Student: The target is alpha-amylase, with this sequence: MVSLFQTGDNGSNQVAFGRGNRGFIIINNDDWALSSTLQTGLPAGTYCDVISGDKVNGNCTGLKVNVGSDGKAHFCISNSAEDPFIAIHADSKL

The starting minibinder is: MIEDINQNGFVMLIRQFMFGDPDSPKKKKARRLMRRLLKLAEKDPAVKEIFDEAIKEVKERLQ

Tutor: All structures and binding outcomes here are computed predictions, with no assay behind them.

Student: What does I2V+A46I+I50V do?

Tutor: It is predicted to improve binding and becomes the baseline. In the binder's third helix, A46 meets only target H89, while I46 also reaches R22 and D91, probably filling spare room. Binder V50 keeps target F17, G23 and I25, trading R19 for G18. V2 makes no lasting contact. No single mutation can take the credit.

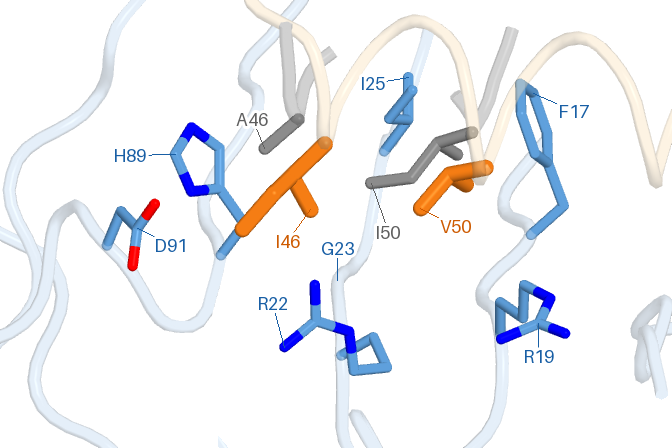
I50V and A46I, old side chains gray and new ones orange, with target residues including F17, R22, I25 and H89 in blue. In every panel, a dashed line is a polar contact in that particular model; the text counts only contacts that most of the models share.

Student: And G9T+I46W?

Tutor: This is expected to be a weaker binder, so the baseline stays. It has no reliable pose to inspect. Tryptophan may be too bulky beside target R22 and H89, or threonine may crowd the first helix where glycine grazes target S12 and V15.

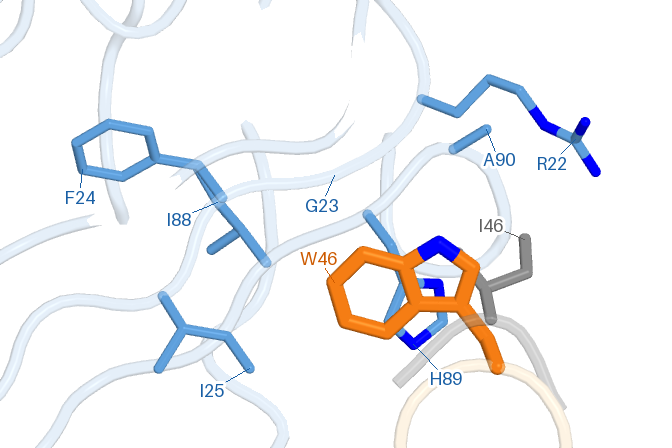
I46W with target R22, G23 and H89.

Student: What about N6F+K26R?

Tutor: The pair is predicted to be tolerated, without gain, and is not kept. Binder loop position 6 shifts from target Q6 to F5. On the second helix, R26 keeps the salt bridge to target D30 and adds D31, N13 and the N29 backbone, while binder L40 loses target V50. More contacts need not mean a better design.

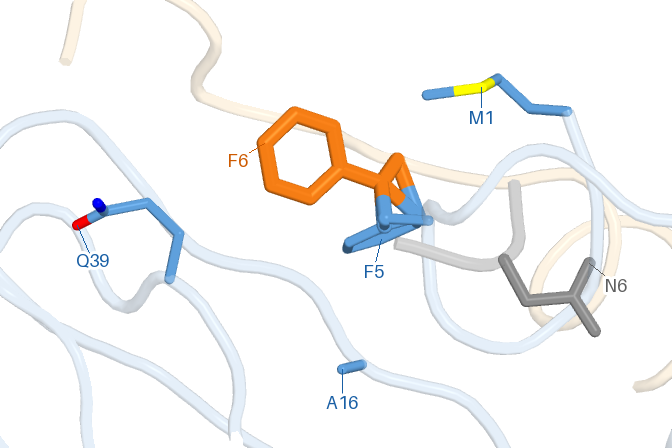
N6F with target F5 and A16, the old binder laid onto the new pose.

Student: How does N6Q+V50S+E53Y fare?

Tutor: It is far inferior by the score, and its placement is uncertain. I suspect that small, polar serine poorly replaces valine against hydrophobic target F17 and I25. Replacing binder E53, beside target R19, or loop residue N6 could also matter.

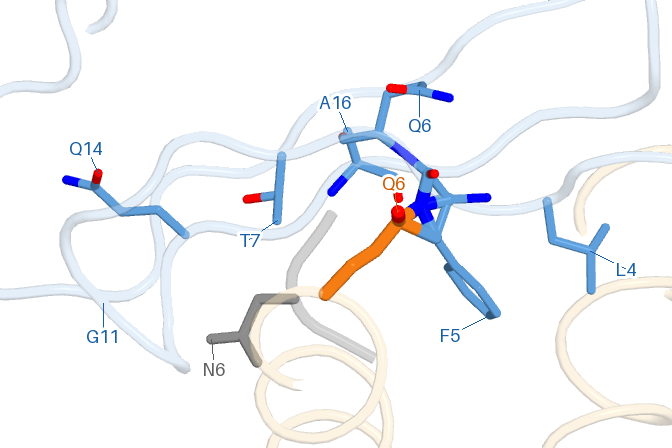
N6Q with target F5, Q6 and Q14.

Student: What comes of N8Y+R36L+V47Y?

Tutor: It is predicted to be severely damaging, leaving no dependable pose. Leucine cannot make binder R36's salt bridge to target D83. Tyrosine may also be too large where binder V47 just brushes target I25, V50 and H89. Binder N8 has only a faint contact to lose.

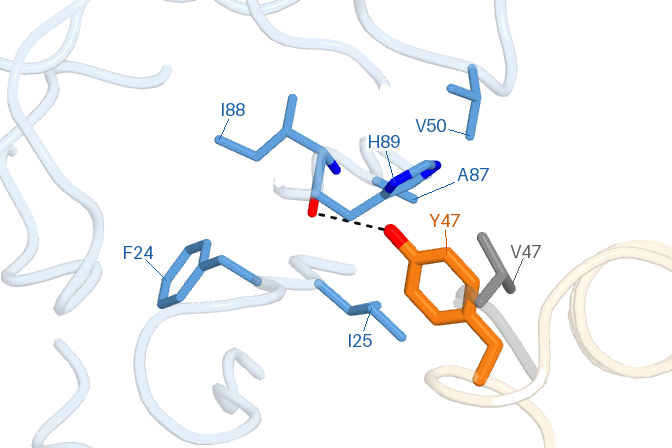
V47Y with target I25, V50 and H89.

Student: And N6Q+G9Q+V47H?

Tutor: Expect a much weaker binder, again without a trustworthy pose. Enlarging binder G9 or V47 has now twice accompanied a loss, suggesting tight spaces. But N6Q also appears in two losses, so the blame remains unassigned.

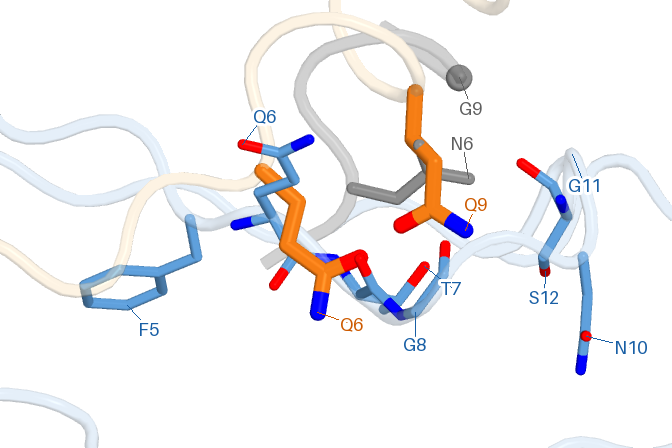
N6Q and G9Q with target Q6, G11 and S12, the variant laid onto the earlier design's pose.

Student: What happens with R36H+D44H+E49Y?

Tutor: These are predicted to impair binding, and the pose is unresolved. Binder R36 pairs with target D83, loop residue D44 hydrogen-bonds to target H89, and E49 pairs with target R19 and R22. Mostly neutral rings plausibly give up that charge matching.

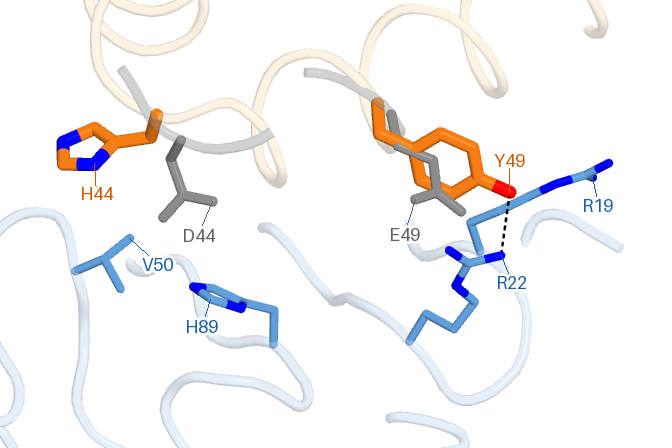
E49Y and D44H with target R19, R22 and H89.

Student: What about Q7V+L33P+V50P?

Tutor: The variant is predicted to be highly damaging, with no credible pose. Proline lacks the backbone NH that a helix needs, so two helices may distort: one where L33 meets target N29, P84 and F85, the other where V50 covers target F17 and I25. Binder Q7's contact with target L4 may matter too.

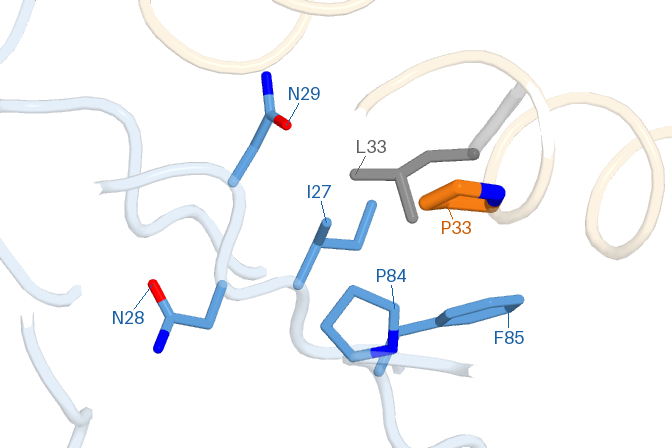
L33P with target N29, P84 and F85.

Student: And M1Q+I5Q+K56A?

Tutor: It is about level by the score, so the baseline stands. Binder positions 1 and 56 have no stable target contact before or after. On the binder's strand, Q5 loosens the contact with target Q6, while binder E53 gains a salt bridge to target R19.

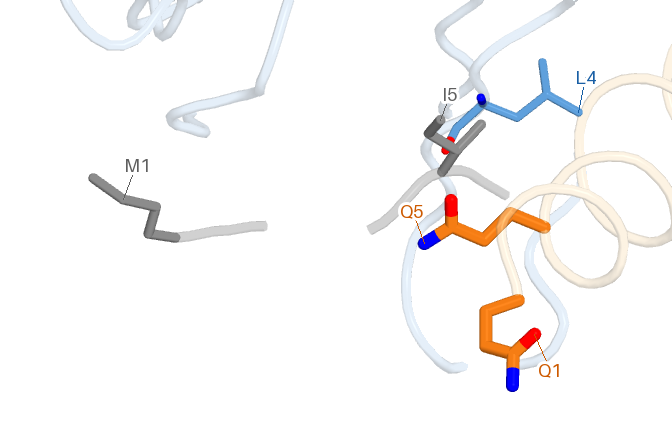
I5Q and M1Q with target L4, the old binder laid onto the new pose.

Student: How about I5N+Q7M?

Tutor: Predicted binding is essentially unchanged, and neither is retained. Binder N5 only skims target Q6, and M7 rests on target L4 as glutamine does. Position 5 seems not to need a hydrophobic side chain.

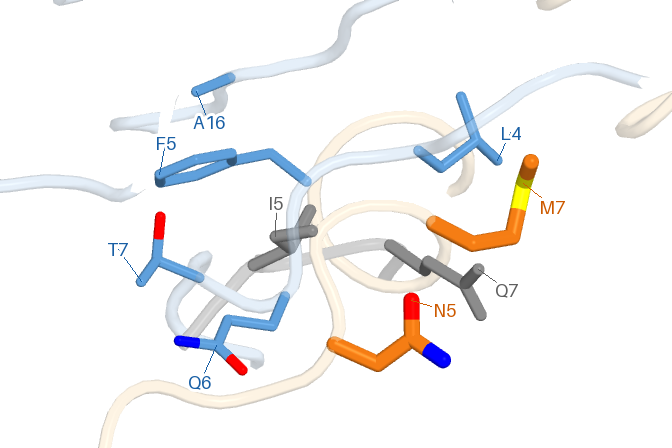
I5N and Q7M with target L4 and Q6.

Student: What does N6D+L37M give?

Tutor: It is predicted to be tolerated but does not displace the baseline. Binder D6 adds target L4, and flexible M37 reaches target I25 as well as F85, preserving hydrophobic cover. Binder F51 gains target F17, but L40 loses target V50, so the changes may cancel.

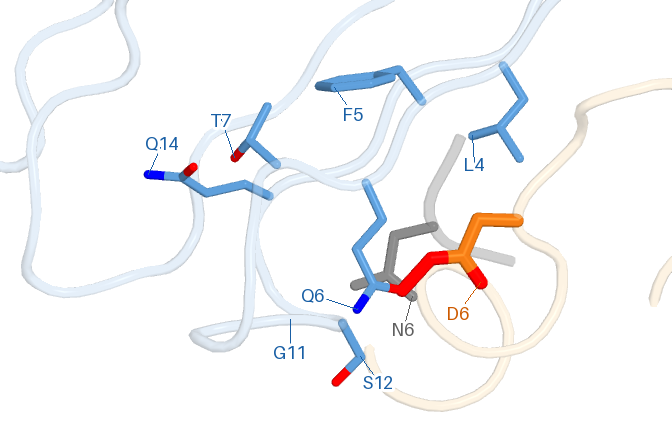
N6D with target L4 and Q6.

Student: And M12R+L40R?

Tutor: This pair is predicted to be advantageous and becomes the baseline. On the second helix, R40 retains leucine's packing against target V50 and I51, adding a hydrogen bond to the V50 backbone and a salt bridge to D54. Arginine suits such a border, with a greasy stem and a charged tip. On the first helix, M12 hardly reaches target N13, whereas R12 hydrogen-bonds to it and the S12 backbone. Either could drive the gain.

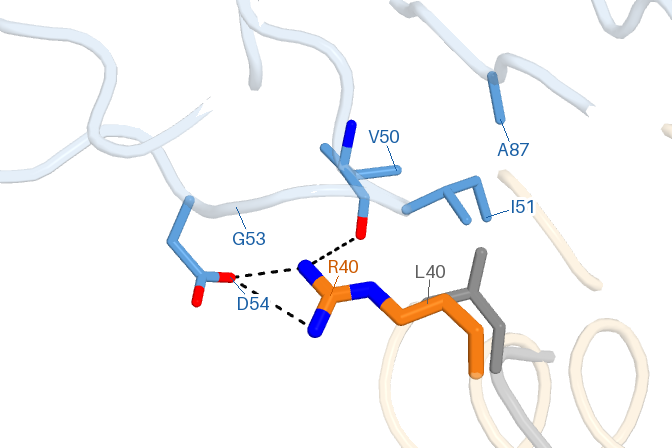
L40R with target V50, I51 and D54.

Student: What about M1Q+E3H?

Tutor: It is expected to be a stronger binder, and both are carried forward. Neither old residue holds a steady contact. Now binder Q1 and H3 form backbone-to-backbone hydrogen bonds with target G20 and G18, respectively, and H3 touches target G41. The binder's strand appears to pair with the target's. M1Q brought no gain in its earlier combination, which points toward E3H without isolating it.

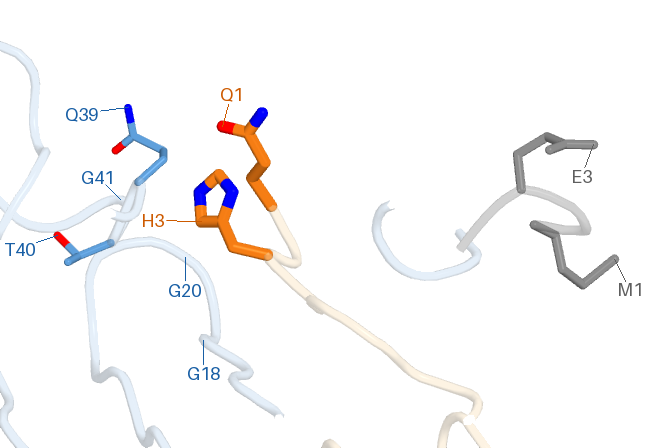
E3H and M1Q with target G18, G20 and G41, the old binder laid onto the new pose.

Student: How does A30D+R36K+I46V do?

Tutor: It is predicted to impair binding sharply. Binder D30 gains a hydrogen bond to target N29, but may be repelled by target D30, whose salt bridge to binder K26 disappears. K36 keeps target D83 and F85, yet has only a backbone hydrogen bond to E82 in place of a salt bridge. The shorter V46 loses target D91. Binder N8 and L13 also lose target D9 and I27, so even conservative swaps may add up.

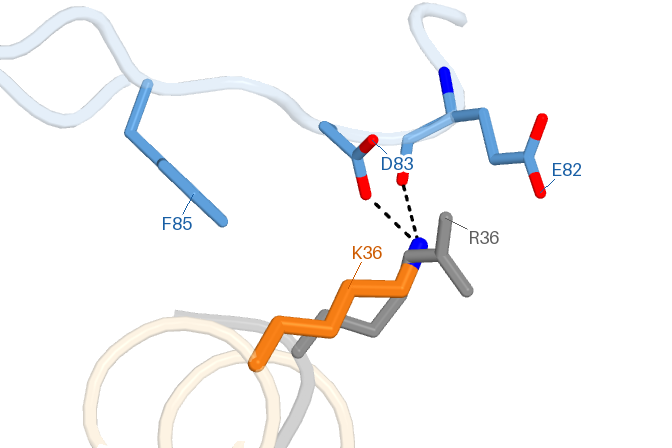
R36K with target E82, D83 and F85.

Student: And D4F+I5Q+L33I?

Tutor: This variant is superior by the score and becomes the baseline. On the strand, D4 only brushes the target, whereas F4 lies against target F17, a likely better match for an aromatic surface. Q5 keeps the backbone bond to target A16, and I33 keeps target I27, N29, P84 and F85. D4F is the tempting explanation, though it is not isolated, and binder F10 loses target V15.

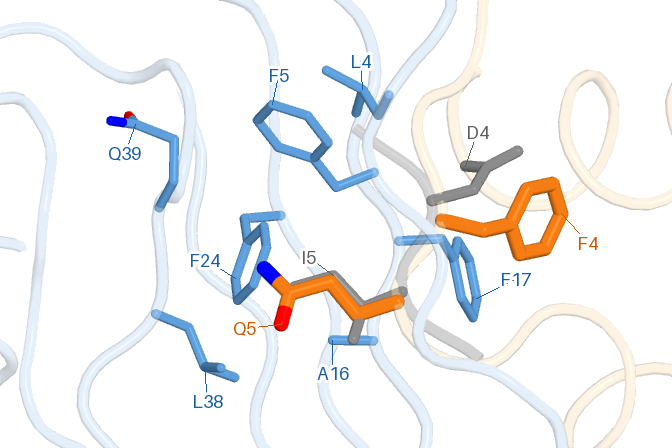
I5Q and D4F with target A16 and F17.

Student: What does L13I+K29Q do?

Tutor: It is predicted to be tolerated, with no advantage, and is not adopted. Binder I13 trades target I27 for N13 and V15. Q29 gives up lysine's bonds to the target N28 and D30 backbones, keeps N79, and gains a hydrogen bond to N29 and contact with P84. These look like even exchanges.

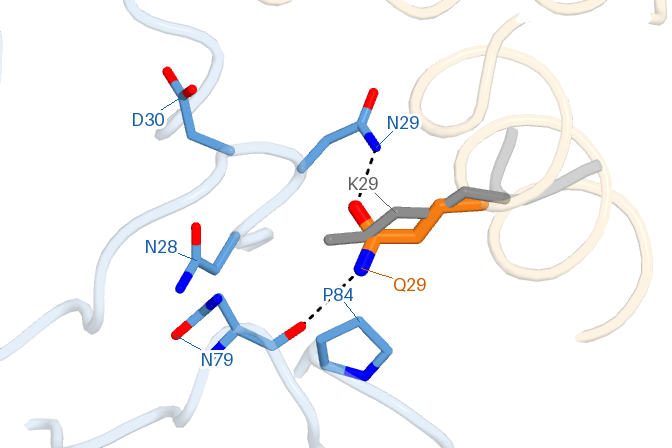
K29Q with target N28, N29, D30 and N79.

Student: Which design is best overall?

Tutor: The baseline reached with D4F+I5Q+L33I. It has a confidently modelled interface and is expected to be a much stronger binder than the start: QVHFQNQNGFVRLIRQFMFGDPDSPKKKKARRIMRRLLKRAEKDPIVKEVFDEAIKEVKERLQ

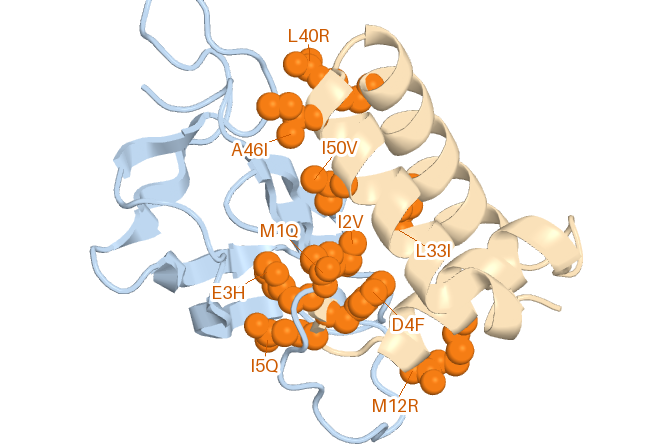
The final complex, target pale blue and binder pale orange, with side chains that differ from the start as orange spheres.

Student: What does this target want from a binder?

Tutor: The predictions favor a strand whose backbone at positions 3 and 5 pairs with target G18 and A16. They favor hydrophobic cover: binder F4, F10 and V50 on target F17, leucine or isoleucine at 33 and leucine or methionine at 37 on target F85, and isoleucine at 46 beside target H89.

Around that, they favor matched polar partners: binder R12, R36 and R40 facing target D9, D83 and D54, binder E49 facing target R19 and R22, and binder D44 bonded to target H89.

They argue against helix prolines, larger residues at 9 and 47, tryptophan at 46, serine at 50 and replacing R36, although each of those warnings comes from mutations made in combination.